Interviewer: The target is a SnoaL-like domain-containing protein, with this sequence: MNAGVKDAISNIWRAAMIEKGFAEKFARDWIESWNSHDLDRILSHYSDQFEMSSPKIIQIAGEPSGTLKGKRAVGSYWRKALELIPDLRFELVTTLIGVGSITLYYKSAGGQLAAEVFYFGPDHKVFKAYAHYSLK

The starting nanobody, numbered sequentially along its chain, is: QVQLVESGGGLVQAGGSLRLSCAASGSTLDAYRMGWYRQAPGKQRELVAAIFDNGRINYADSVKGRFTLSRDNAKNTVYLQMNSLKPEDTAVYYCNVIGDGIYWGQGTQVTVSS

Predicted structure:
């Protein structure tokens, strides 16, 4: 196996592995960024071209697909949500680790339970996120 | 198309009471969040009180103990009972609903004279 192929395999495994320390820091920082209502701090967790999917995108952003792409579009949606819900506060319940991914289980605005799956690229930024909410 | 019908504003003496109502037509019975915001002259719009579909209610600190938000799910209506009114409560009060979209009322004036 030549050095180029070995390096490529190592990079694949490195990108797929989520260290416990990183997951714990990400969970804390992500929750704190939302609870600070600091949009720039929230967005700092994400790549420029990230994809966000959520039922709340349909409700708040008016996008029927429930999906937005890029910091500009998602940032505009999040600014609107923070302005609309100035009492928004999240409460972490637990953090789950997957392949190249972290799931945060938390109480969202109004205490609605949410599970949000975050996929990380090689730069340790989120490039895809999918939010799920409890049934009423 | 959702329409919001606000009522109950007006002029009242300090220490008095008013009851605002906001009826949402055309929305589902299960609006995610309904509530009231207010904007005084020269100030930013601020949350007064909101109720979520799980029944949780949040109040601004400035109105806790004086204002009570309630919801009639059968009528898709929220009520804001405002007691012990102060001149500082003078503002345009806006109903807000988050359901299948975001909806705002046209606003109703509340004026509290000293």

Designer: All structures and binding effects discussed here are computed rather than measured.

Interviewer: The first mutant is D30S, in the nanobody's CDR1, where the aspartate forms a salt bridge with the target's K136. What happens?

Designer: Predicted binding is greatly reduced, and the mutant finds no reliable pose. Serine is short and uncharged, so it cannot replace an ion pair with lysine. That pairing probably helps anchor the loop, and D30 stays.

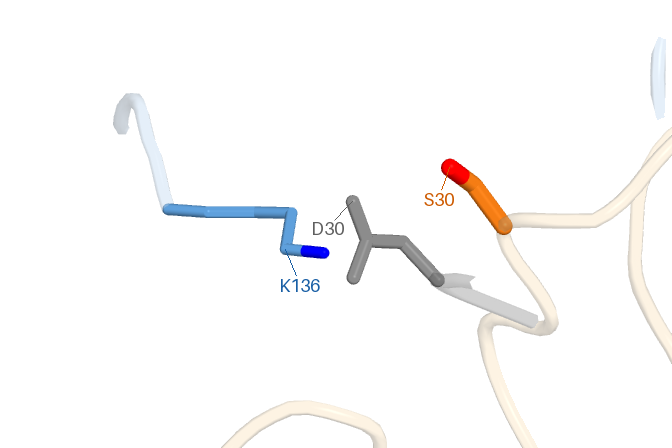
D30S is laid onto the earlier design's pose near target K136, with the old side chain gray, the new one orange and target residues blue. Each close-up shows one of several predicted models, with close polar atoms joined by dashes; the text follows the consensus of the predictions, so the two can differ.

Interviewer: Also in CDR1, Y32 rests against the target's K56 and hydrogen-bonds to the backbone of its A109. What does Y32I do?

Designer: It is predicted to destabilize the complex severely, leaving no dependable placement on the target. Isoleucine has neither the flat ring nor the hydroxyl, so it probably loses both the fit and the hydrogen bond. We keep tyrosine.

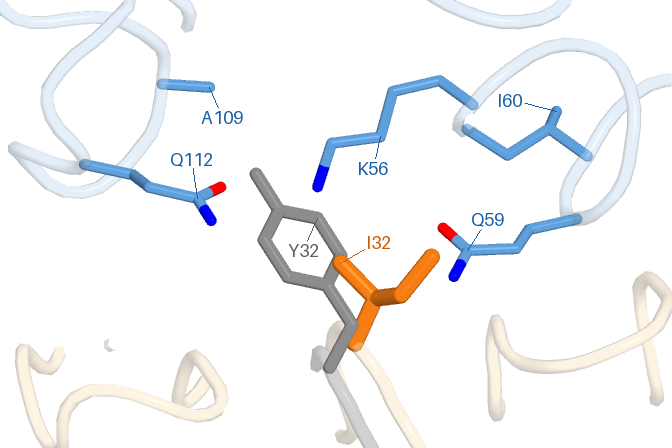
Y32I is shown with target residues K56, Q59, I60, A109 and Q112.

Interviewer: In CDR3, I102 lies against the target's I60, K80 and L84. How does I102V fare?

Designer: The modelled interface improves, and this becomes the working design. Valine keeps the hydrophobic contacts with I60 and L84 and gives up K80. A branched side chain with one carbon fewer may sit more comfortably there, though the contacts alone don't explain the gain.

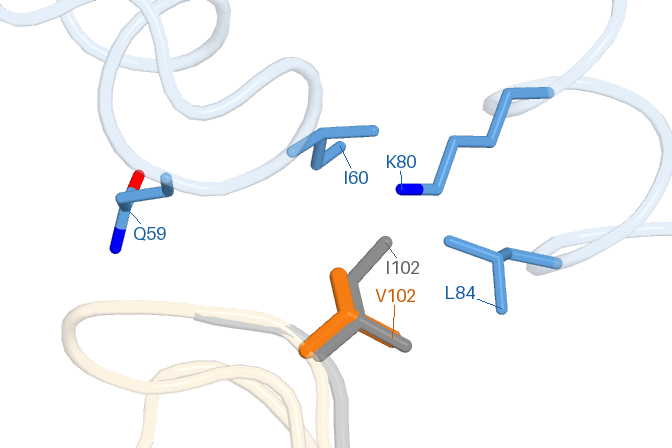
I102V is shown with target residues Q59, I60, K80 and L84.

Interviewer: N54, in CDR2, makes a hydrogen bond to the backbone of the target's G110. What about N54D?

Designer: That mutant is far inferior by the score and has no convincing pose, so N54 remains. The two side chains have nearly the same shape, but asparagine can donate a hydrogen bond, whereas charged aspartate only accepts. If the partner is the backbone carbonyl, the mutation would replace a bond with repulsion.

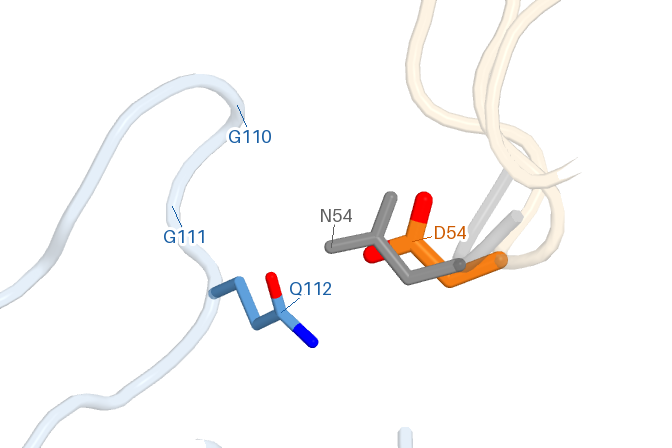
N54D is overlaid on the earlier design's pose, with target residues G110, G111 and Q112.

Interviewer: D100, in CDR3, only grazes the target's I58 and Q59. What comes of D100P?

Designer: It is predicted to diminish binding sharply, with no settled docking position, and is dropped. Such light contacts hardly account for that. Proline restricts the backbone and removes its amide hydrogen, which could distort the loop where the neighboring G99 uses its own backbone to bond with target Q59.

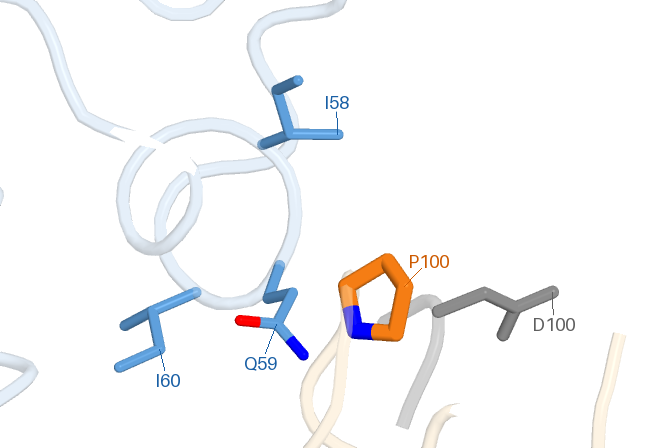
D100P is placed on the earlier design's pose, with target residues I58, Q59 and I60.

Interviewer: Back in CDR2, the nanobody's R56 leans on the target's G110. How does R56K compare?

Designer: Predicted binding is improved, so R56K joins I102V in the working design. Lysine touches the same glycine and keeps the positive charge. Its slimmer tip might be easier to accommodate than arginine's broad guanidinium group, but no new contact reveals the cause.

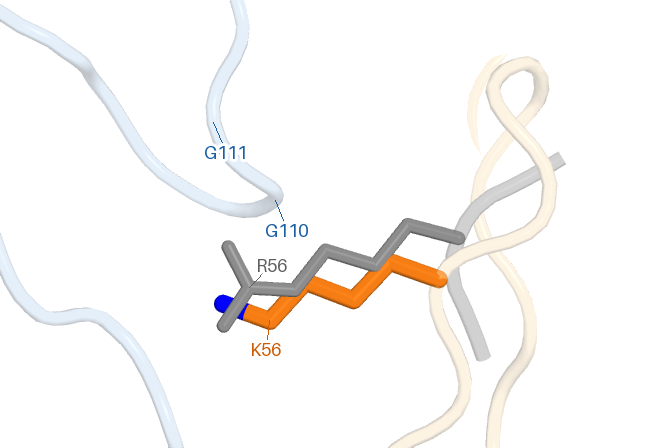
R56K is shown with target residues G110 and G111.

Interviewer: N96, at the base of CDR3, has only a faint contact with the target's L84. What is the result of N96K?

Designer: The modelled interface deteriorates badly, and no trustworthy pose emerges. The nanobody's I98, V102 and W104 all gather around L84, so a long, charged lysine may intrude on that hydrophobic cluster. The asparagine is retained.

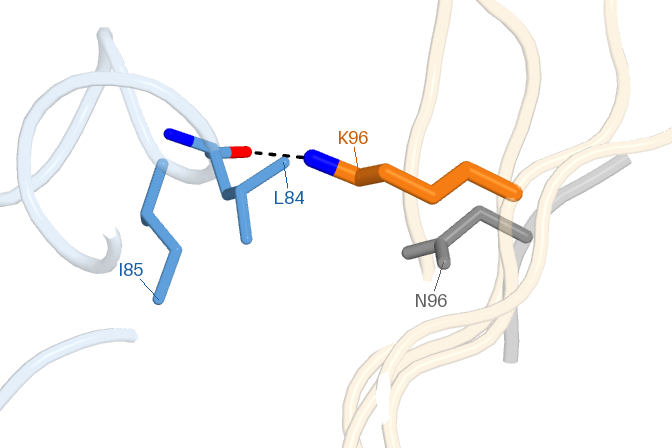
N96K is shown with target residues L84 and I85.

Interviewer: In CDR2, N58 sits against the target's D87 and hydrogen-bonds to it. What does N58K give?

Designer: A large drop in predicted binding, with the nanobody's placement uncertain. Lysine could in principle pair with aspartate, but the nanobody's R33 already forms a salt bridge with D87. The longer side chain may crowd that arrangement while losing asparagine's short-range hydrogen bond. N58 stays.

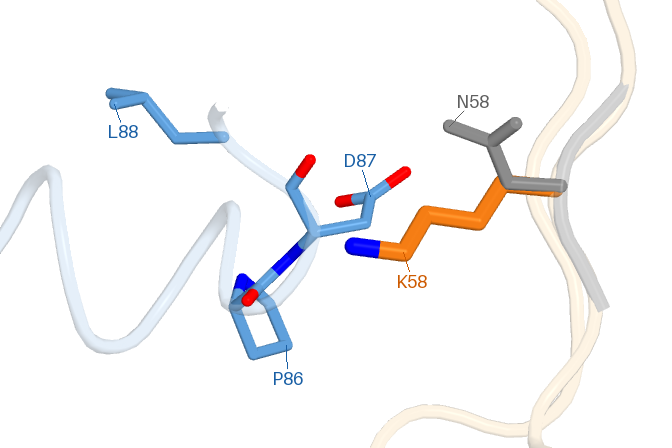
N58K is superimposed on the earlier design's pose, with target residues P86, D87 and L88.

Interviewer: F52, in the same loop, covers the target's A109 and G110. What happens with F52V?

Designer: The mutation is predicted to destabilize the complex greatly, and no credible pose results. Alanine and glycine leave the target's backbone accessible, which suits a broad aromatic ring. Valine is hydrophobic too, but probably too short to cover that surface. We keep F52.

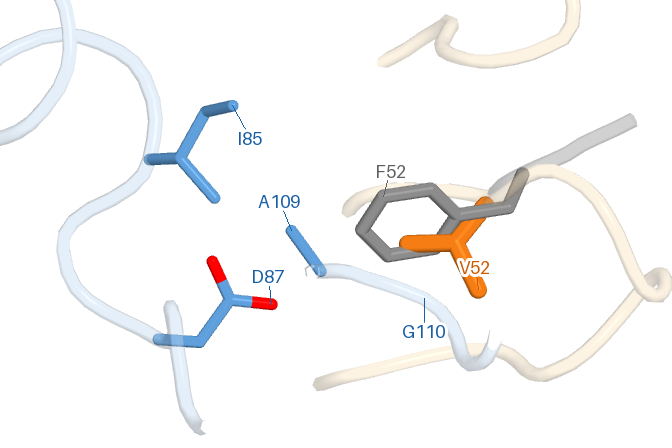
F52V is laid onto the earlier design's pose, with target residues I85, D87, A109 and G110.

Interviewer: In the working design, the nanobody's Y32 still bonds to the target's A109 backbone and now lies against its Q112. What about Y32H?

Designer: It is inferior by the score, so tyrosine stays. Histidine holds the Q112 contact but loses the hydrogen bond. Considering isoleucine's larger loss, I infer that a flat ring does part of the job and tyrosine's far-reaching hydroxyl does the rest.

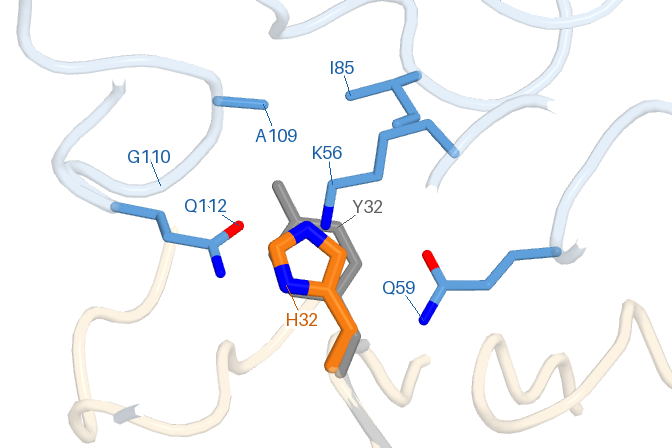
Y32H is shown with target residues K56, Q59, I85, A109, G110 and Q112.

Interviewer: F52Y adds a hydroxyl to the CDR2 ring that lies over the target's A109 and G110. How does it fare?

Designer: Predicted binding is essentially unchanged, and the working design keeps phenylalanine. Tyrosine preserves both contacts and adds a hydrogen bond to target D87. That bond may only repay the cost of taking the polar groups out of water, so an extra contact need not mean a gain.

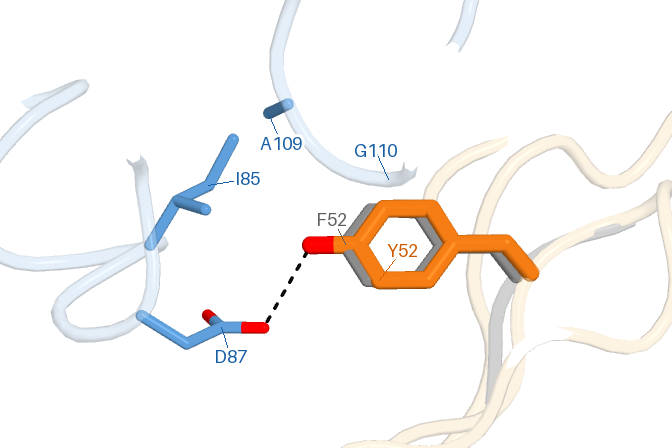
F52Y is shown with target residues I85, D87, A109 and G110.

Interviewer: And F52S, which puts a small polar side chain in place of that ring on A109 and G110?

Designer: The modelled interface deteriorates markedly, and the mutant is set aside. Serine still touches target G110 but loses A109. With phenylalanine and tyrosine comparable, and valine and serine far behind, the position appears to need the breadth of an aromatic ring.

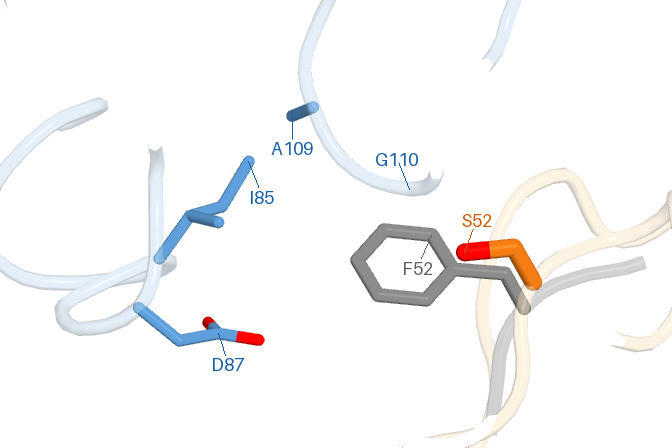
F52S is shown with target residues I85, D87, A109 and G110.

Interviewer: V102, in CDR3, contacts the target's I60 and L84. What does V102M do?

Designer: The two designs are about level by the score, so valine remains. Methionine keeps L84, trades I60 for K80 and makes a backbone-to-backbone hydrogen bond with target Q59. Elsewhere, the nanobody's Y37 gains packing against L84, and its I98 shifts from I85 to Q59 and I60. Meanwhile, its R33 loses the salt bridge to D87, and its L47 loses contact with that aspartate. The gains and losses seem to cancel.

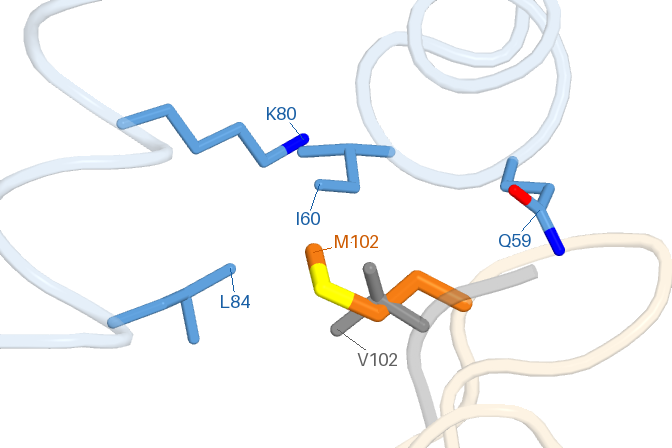
V102M is shown with target residues Q59, I60, K80 and L84.

Interviewer: D30K reverses the charge of the CDR1 residue that pairs with the target's K136. What is the outcome?

Designer: It is predicted to diminish binding and isn't carried forward. The new lysine makes no lasting contact with the target. As with serine, the missing salt bridge is the likely cause, and here two positive charges may also keep each other away.

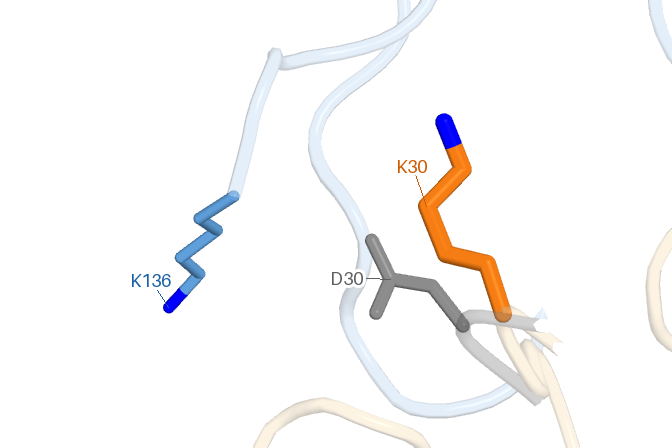
D30K is shown with target residue K136.

Interviewer: G101, in CDR3, just brushes the target's Q59. What about G101Y?

Designer: Predicted binding is reduced, so glycine stays. Tyrosine does reach the target's G62, but that added contact evidently doesn't compensate. Glycine can adopt backbone angles that are costly for other residues, and this short loop may depend on that freedom.

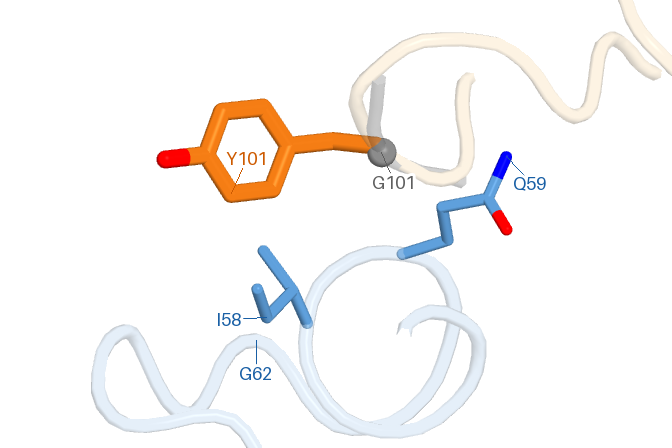
G101Y is shown with target residues I58, Q59 and G62.

Interviewer: D30R puts arginine in place of the aspartate bridging to the target's K136. How does it compare with the working design?

Designer: It is predicted to destabilize the complex, and D30 is kept. Arginine finds no stable partner on the target, and the nanobody's Y32 loses its contact with target Q112. All three replacements remove the negative charge, which looks like the common problem. The contacts don't explain why serine, tried in the starting design, has the largest loss.

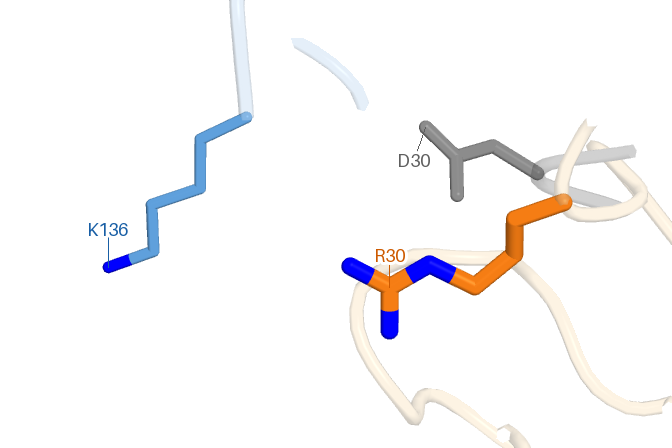
D30R is shown with target residue K136.

Interviewer: D53, in CDR2, also rests against the target's K136. What happens with D53R?

Designer: The mutant is much inferior by the score and is not adopted. Arginine holds no consistent contact with the target. Although D53 forms no salt bridge in the model, it probably helps D30 create a negative environment for K136, which a bulky positive side chain would disrupt.

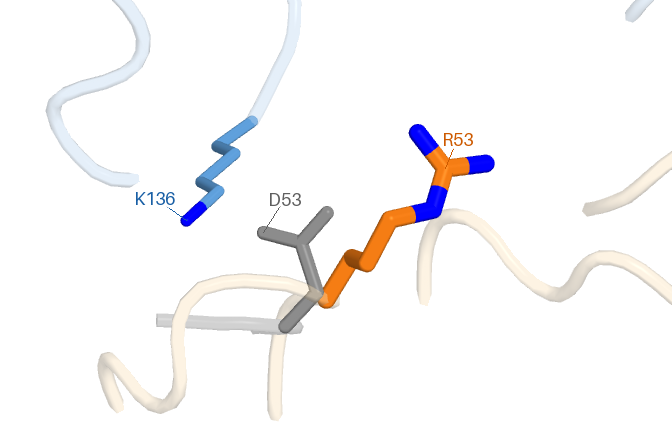
D53R is shown with target residue K136.

Interviewer: Which design comes out best overall?

Designer: The one carrying I102V and R56K. Its predicted binding is greatly improved over the start, and its modelled interface is of moderate confidence. Its sequence is: QVQLVESGGGLVQAGGSLRLSCAASGSTLDAYRMGWYRQAPGKQRELVAAIFDNGKINYADSVKGRFTLSRDNAKNTVYLQMNSLKPEDTAVYYCNVIGDGVYWGQGTQVTVSS

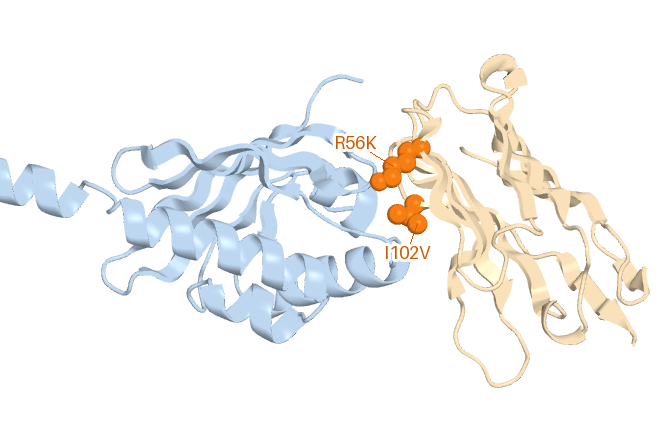
The final complex is shown with the target pale blue, the nanobody pale orange and the side chains changed by I102V and R56K as orange spheres.

Interviewer: So what does this target want from a binder?

Designer: The predictions favor aspartates at nanobody positions 30 and 53, facing the target's K136. Around the target's A109 and G110, they favor tyrosine at 32, phenylalanine or tyrosine at 52 and asparagine at 54, with lysine preferred to arginine at 56. Target D87 is served by the nanobody's N58 and R33.

The target's hydrophobic I60, L84 and I85 are met by the nanobody's I98, W104 and a nonpolar residue at 102, where valine or methionine does best. R33, I98 and W104 are never varied, so their roles rest on modelled contacts alone.

The predictions argue against removing the acids near target K136, shrinking the aromatics at 32 and 52, and placing aspartate at 54 or lysine at 58 or 96. They also disfavor proline at 100 and tyrosine at 101, where CDR3's shape seems to matter more than its light contacts. What they reward here are conservative substitutions that slim a side chain while preserving its chemistry.